Fitting a helical minibinder to a YceI-like domain

How does a helix grip a surface of strands and loops where greasy side chains sit among amides and hydroxyls? Covering nonpolar groups pays, but covering polar ones costs them their water unless a new partner is supplied. That is the problem posed by this site on a YceI-like domain protein from Capnocytophaga.

Target sequence: MRKILSIFALLITTIVMGQAQKINLQASNLQWEAKKVIAGGHKGTLAFSKGEFIYKDKELVGGSFVVGMNSLTVTDDNLDAKLRAKLEGHLKSEDFFDTKKFPVATLVIKKTTKTQAGYKVEADLTIKGITKTITFDMLRTTVEGFASTIVIDRTQFDIKYGSGSFFSNLGDKAIEDNFTIHTFVLPNF

Starting 66-residue binder: SEKKMDELILRVLEAYKEKVKAMPKSHKNYAKLREHAILFARFHIRKVKDPEIKAKYQKVLRELEQ

Folding the sequences together gives this model.
Amino acid sequence: MRKILSIFALLITTIVMGQAQKINLQASNLQWEAKKVIAGGHKGTLAFSKGEFIYKDKELVGGSFVVGMNSLTVTDDNLDAKLRAKLEGHLKSEDFFDTKKFPVATLVIKKTTKTQAGYKVEADLTIKGITKTITFDMLRTTVEGFASTIVIDRTQFDIKYGSGSFFSNLGDKAIEDNFTIHTFVLPNF
Amino acid sequence: SEKKMDELILRVLEAYKEKVKAMPKSHKNYAKLREHAILFARFHIRKVKDPEIKAKYQKVLRELEQ
Repeated sequence: MRKILSIFALLITTIVMGQAQKINLQASNLQWEAKKVIAGGHKGTLAFSKGEFIYKDKELVGGSFVVGMNSLTVTDDNLDAKLRAKLEGHLKSEDFFDTKKFPVATLVIKKTTKTQAGYKVEADLTIKGITKTITFDMLRTTVEGFASTIVIDRTQFDIKYGSGSFFSNLGDKAIEDNFTIHTFVLPNF
Repeated sequence: SEKKMDELILRVLEAYKEKVKAMPKSHKNYAKLREHAILFARFHIRKVKDPEIKAKYQKVLRELEQ
């Protein structure tokens, strides 16, 4: 009897939240960038492992997205393959994302507000098991796609390596606390 | 199929370019939308295997960058 009620409650929640539409994982992407405080920086990619939009009456009302953190790559043009792999390993280590312990990051849309160009989004972002509420714009592209730029203070997620906010005497090795995620998300439809 | 996906991405990229080109440069979202279109193009140029399709993506990127 309890198992039936649990399944029924899940179905009701899904119906109330509207219709789910999965994303096209191959056409959708995340590109990250991080800067050193003085000069330079790094860039790369991450991949969605899952994603869906929730629509009600053709309006975006929710969504959930999962990023596989072991998908992290470095794409710096000025690094050879060995140096890119070394940096990728460091970013996946306990000093940064600790992807062995925390293999996914998640974003769950909590609230949307329609704008002229798309939506303003309030979402719960979880990285390294820490959840923070963030806001960002989703700009409508063509073919039902959305583009976003999300600025994240990594120190809020216990990623303190090279942070001038937590360590002194870093000099030109200090890394900005903010890193930027550029996304394009396309429905699989 | 891989080819059908590559052609879908090309259609998306072309449509994205046309939206950017139709937007006045003074529009508050112009720079950001153009930046995203360029990033989208560069991401898929790195992944596409078919050299003929890659060249079409690269043409769109050049048009976005001018």

Every structure, gain, loss and tie described here is computed, not measured. Each round mutates the parent sequence, the best design so far, and is compared with it.

1. Problem: How does changing Met5 to Glu and Leu39 to Tyr alter recognition of the target? Met5, in the binder's first helix, rests against target Asn24 and Gln26. Leu39, in the second, touches target His182 and makes a backbone hydrogen bond to Gln31. Solution: Predicted recognition worsens sharply, and the parent stays. No reliable bound arrangement emerges, so either the new charge or the bulky ring could be responsible.

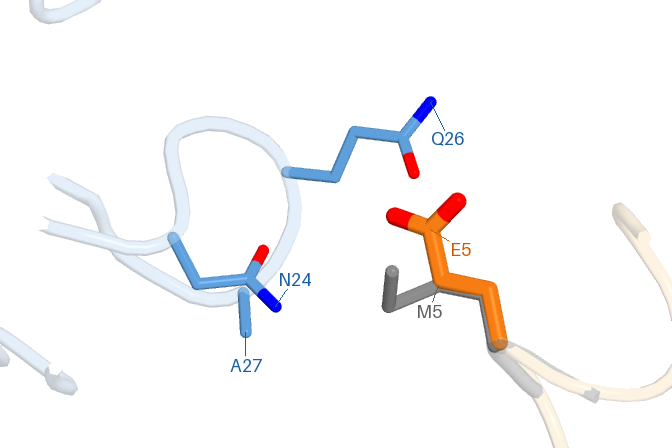
Met5 to Glu, overlaid on the parent's pose, with the old side chain gray, the new one orange, and target Asn24, Gln26 and Ala27 blue. The close-ups each come from a single predicted structure, whose polar contacts are dashed; some don't hold up in repeat predictions, and the text doesn't count them.

2. Problem: Which way does affinity move with binder Asn29 to Asp and Leu39 to Thr? In helix 2, Asn29 grazes target Ala117 and Leu139, while Leu39 meets Gln31 and His182. Solution: Steeply downward, in the prediction. The binder cannot be placed with confidence. Short, branched threonine may both cover less surface and suit the helix less well.

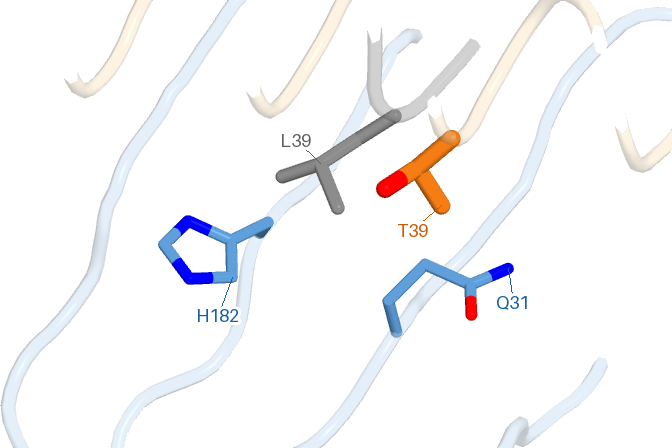
Leu39 to Thr beside target Gln31 and His182.

3. Problem: Do His36 to Asp and Leu39 to Gln weaken or strengthen binding? His36, a turn from Leu39, shares its contact with target His182, lies against Ala147 and Ser148, and hydrogen-bonds to Thr149 and the Ser148 backbone. Solution: They greatly weaken modelled binding, leaving no dependable pose. Aspartate may be too short to replace the ring's contacts, though the glutamine could also contribute.

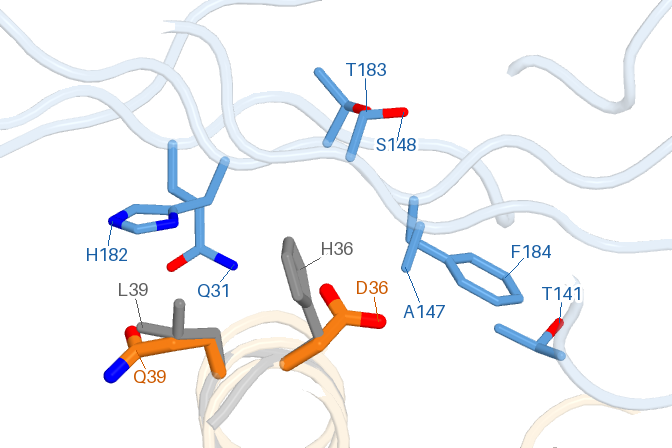
His36 to Asp and Leu39 to Gln, overlaid on the parent's pose near target Gln31, Ala147, Ser148 and His182.

4. Problem: What do Lys19 to Ser and Phe40 to Met do to binding? Lys19, in helix 1, hydrogen-bonds to the target's Arg140 backbone and touches Thr141 and Thr142. Phe40, in helix 2, meets target Phe184. Solution: They severely impair predicted binding. The pose is uncertain, but losing lysine's reach or swapping a rigid ring for a flexible chain are plausible costs.

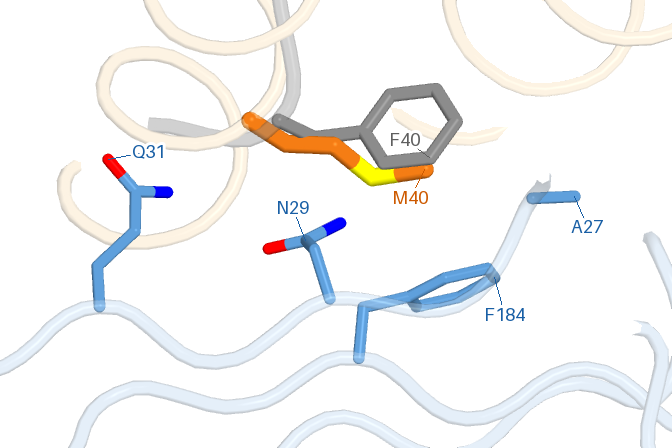
Phe40 to Met among target Ala27, Asn29, Gln31 and Phe184.

5. Problem: Do Met5 to Tyr and Ile9 to Met damage binding? On helix 1, Met5 contacts target Asn24 and Gln26, and Ile9 just brushes Ala27. Solution: They do, and computed binding suffers badly. No convincing complex forms, perhaps because tyrosine cannot mould itself to this target loop as methionine can.

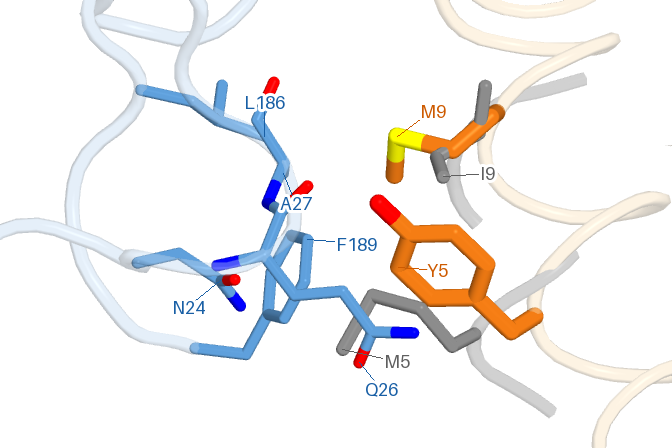
Met5 to Tyr and Ile9 to Met near target Asn24, Gln26 and Ala27.

6. Problem: Are Phe40 to His and Arg46 to Leu favourable or unfavourable? These helix 2 residues contact target Phe184 and Thr75, respectively. Solution: Neither; the prediction is about level, and the parent stays. His40 keeps the Phe184 contact and hydrogen-bonds to target Asn29, while Leu46 has no steady partner. Binder Ile9 and Leu33 settle against target Ala27 and Leu139. Gains and losses may cancel.

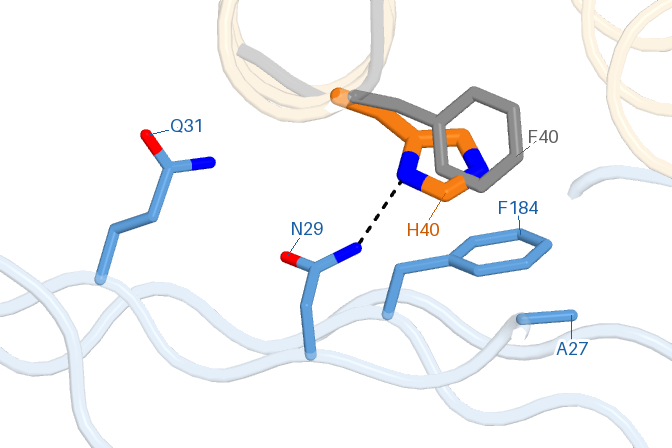
Phe40 to His with target Asn29 and Phe184.

7. Problem: How do Phe43 to Gln and His44 to Val alter recognition? In helix 2, Phe43 spans target Asn29, Gln31 and Thr45, while His44 touches Ala27 and hydrogen-bonds to its backbone. Solution: Modelled recognition becomes far worse, with no trustworthy pose. The pair probably sacrifices both a broad packing surface and a polar anchor.

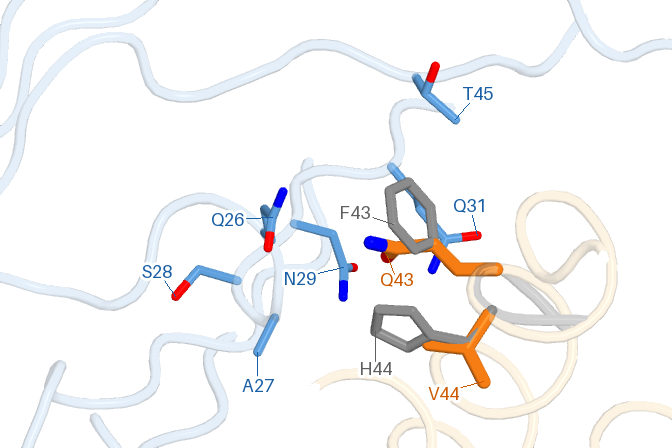
Phe43 to Gln and His44 to Val, overlaid on the parent's pose near target Ala27, Asn29, Gln31 and Thr45.

8. Problem: Where does affinity go with Phe43 to Leu and His44 to Leu, replacing the same rings over target Asn29 and Ala27? Solution: Far downward, by the computed estimate. The binder shifts, leaving Leu43 skimming target Arg140 and Thr141 and Leu44 without steady contact. Binder Met5, His36 and Leu39 lose their respective links to Gln26, His182 and Gln31. One or both rings may hold the helix in register.

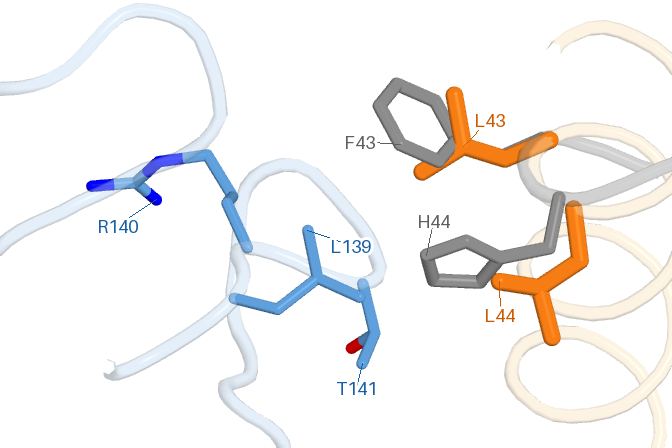
Phe43 to Leu and His44 to Leu near target Leu139, Arg140 and Thr141, with the parent overlaid on the new pose.

9. Problem: Do Leu39 to Asn and Phe40 to Met weaken or strengthen binding? The original neighbours cover target His182 and Phe184. Solution: Predicted binding weakens greatly, and the binder's placement is unresolved. Poorer packing along that target strand is a likely reason, though neither mutation is tested alone.

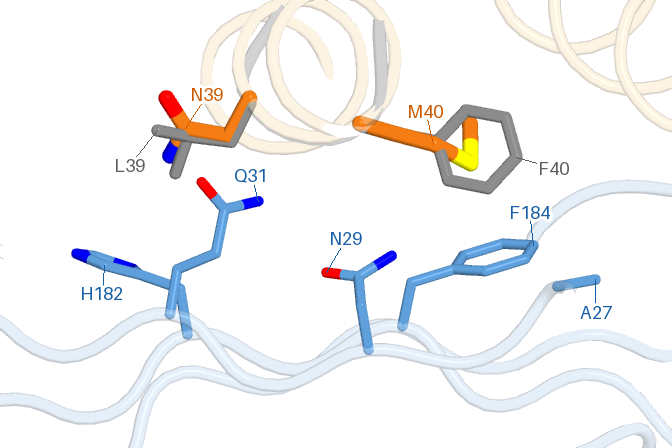
Leu39 to Asn and Phe40 to Met, overlaid on the parent's pose near target Gln31, His182 and Phe184.

10. Problem: What do Ile9 to Val and Glu35 to Asp do to binding? Ile9 lightly touches target Ala27, and Glu35, in helix 2, scarcely reaches His182. Solution: They impair modelled binding, so the parent stays. Val9 sits against Ala27, while Asp35 has no lasting contact. The contacts explain little, but both replacements generally favour helices less.

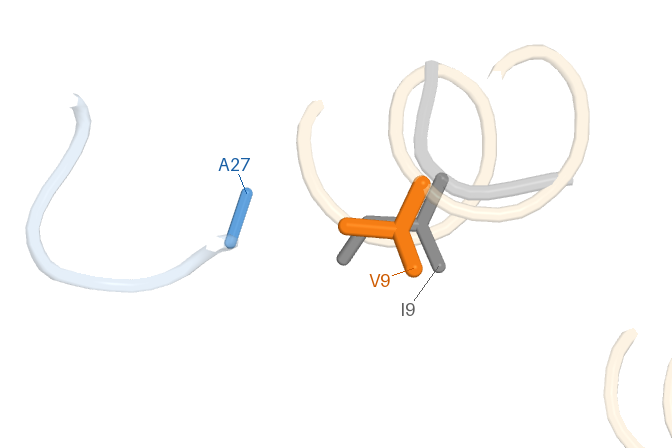
Ile9 to Val beside target Ala27.

11. Problem: Do Val12 to Leu and Ala15 to Ile damage binding? On helix 1, Val12 nestles against target Val143 and Phe184, and Ala15 against Thr142. Solution: They do, heavily, in the prediction. No reliable pose remains, suggesting that there may be too little room for the added bulk.

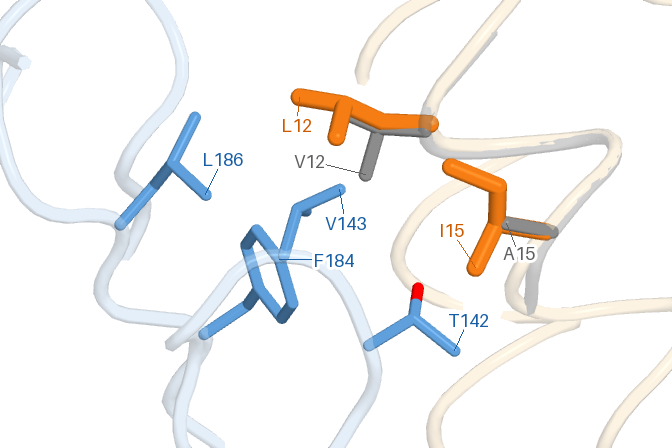
Val12 to Leu and Ala15 to Ile, overlaid on the parent's pose near target Thr142, Val143 and Phe184.

12. Problem: Are Leu39 to Met and Phe43 to Leu favourable or unfavourable? Leu39 meets target Gln31 and His182, and Phe43 covers Asn29, Gln31 and Thr45. Solution: Strongly unfavourable for computed binding. Met39 preserves its predecessor's contacts, but Leu43 retains only target Asn29. That points toward the missing ring without clearing the methionine.

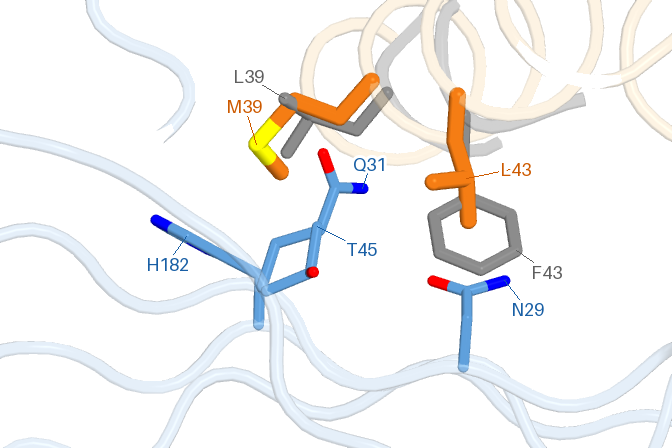
Leu39 to Met and Phe43 to Leu with target Asn29, Gln31, Thr45 and His182.

13. Problem: How do Glu2 to Gln and Phe40 to Leu alter recognition? Glu2, early in helix 1, has no steady partner, while Phe40 leans on target Phe184. Solution: Predicted recognition improves greatly, and this becomes the parent sequence. Gln2 hydrogen-bonds to target Gln26, Leu40 still meets Phe184, and binder Ile9 and Leu33 gain contacts with Ala27 and Leu139. The new bond may help, as may closer seating around a smaller residue 40.

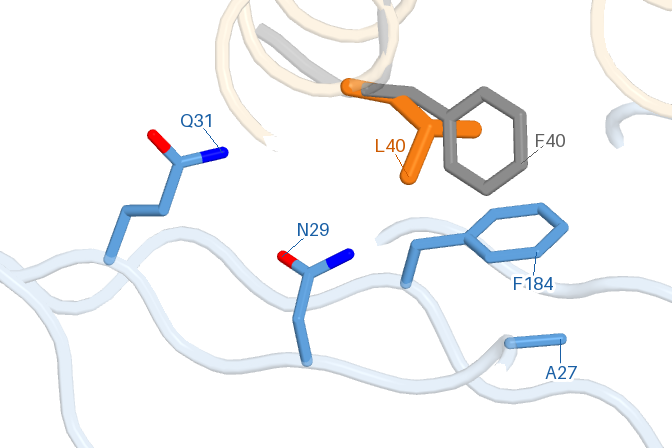
Phe40 to Leu among target Ala27, Asn29, Gln31 and Phe184.

14. Problem: Which way does affinity move with Tyr16 to Met and Leu40 to Arg? Both old residues touch target Phe184, and Tyr16, in helix 1, also meets Thr141. Solution: Sharply downward in the model, so neither is kept. The same contacts persist and do not explain the drop. Confining arginine's long, charged side chain beside Phe184 may be costly.

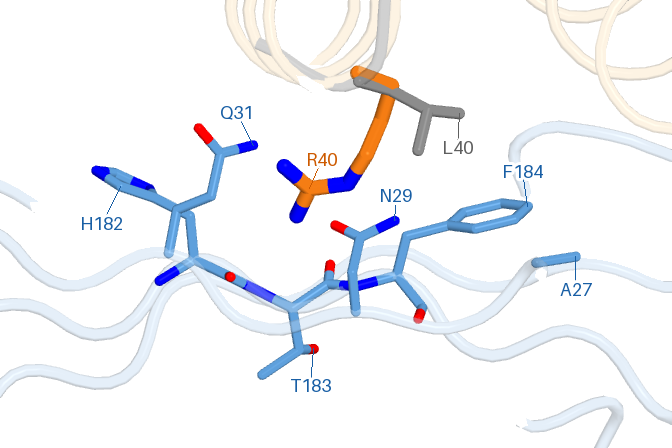
Leu40 to Arg near target Asn29, His182 and Phe184.

15. Problem: Do Tyr16 to Gln and Leu40 to Asn weaken or strengthen binding? Again, the outgoing pair covers target Thr141 and Phe184. Solution: They strengthen predicted binding, and both join the parent sequence. Gln16 touches and hydrogen-bonds to target Thr141, while Asn40 bonds to target Asn29 and stays against Phe184. Binder Lys19 regains its bond to the Arg140 backbone, and His44 its Ala27 contact. Neutral amides probably suit these spots because each finds a polar partner.

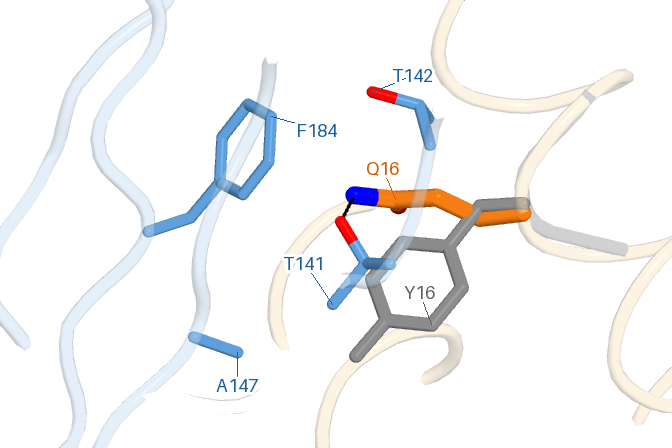
Tyr16 to Gln with target Thr141, Thr142, Ala147 and Phe184.

16. Problem: What do binder His27 to Asp and Asn29 to Val do to binding? His27 lies in a loop without steady target contact, and Asn29 brushes target Ala117 and Leu139. Solution: They leave computed binding about unchanged, and the parent stays. Val29 rests on Ala117 and Asp27 remains unengaged, consistent with both being peripheral.

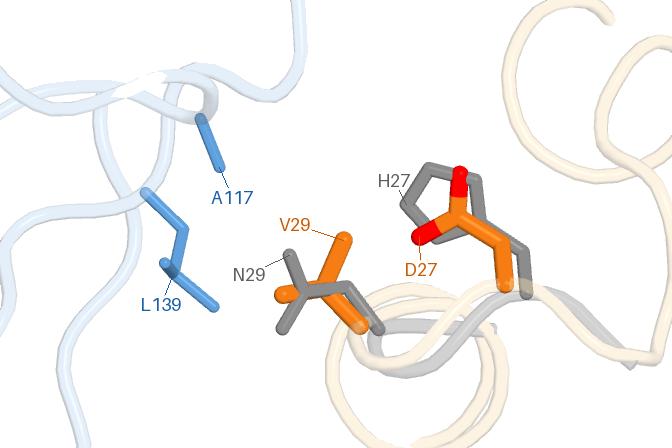
Binder His27 to Asp and Asn29 to Val near target Ala117 and Leu139.

The best design overall comes from round 15 and is predicted to bind far better than the start. It carries Glu2 to Gln, Tyr16 to Gln and Phe40 to Asn.

Final sequence: SQKKMDELILRVLEAQKEKVKAMPKSHKNYAKLREHAILNARFHIRKVKDPEIKAKYQKVLRELEQ

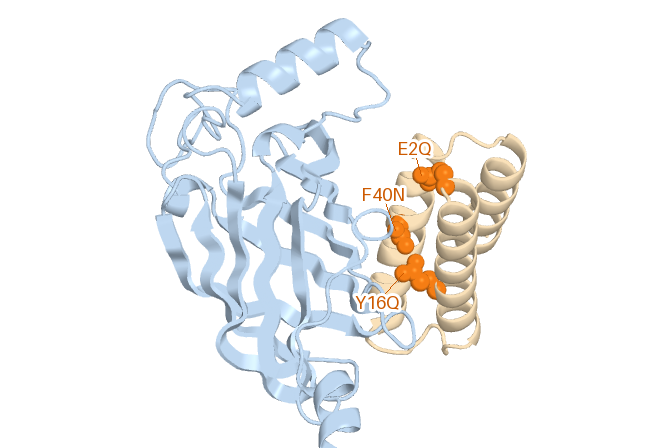
The whole final complex, with the target pale blue, the binder pale orange and side chains that differ from the start as orange spheres.

What does this target want? Mutations come in pairs, so individual preferences remain inferences. On binder helix 2, the predictions favour histidine at 36 against target Ala147 to Thr149, leucine at 39 against His182, phenylalanine at 43 across Asn29, Gln31 and Thr45, and histidine at 44 beside Ala27. Position 40 appears best served by a compact, neutral side chain that touches target Phe184, with asparagine also bonding to target Asn29.

On helix 1, they favour glutamines at 2 and 16 to partner target Gln26 and Thr141, methionine at 5, small nonpolar residues at 12 and 15, and lysine's reach at 19. They argue against replacing Leu39, removing the rings at 36, 43 and 44, crowding 12 and 15, or introducing charge at 5, 36 or 40.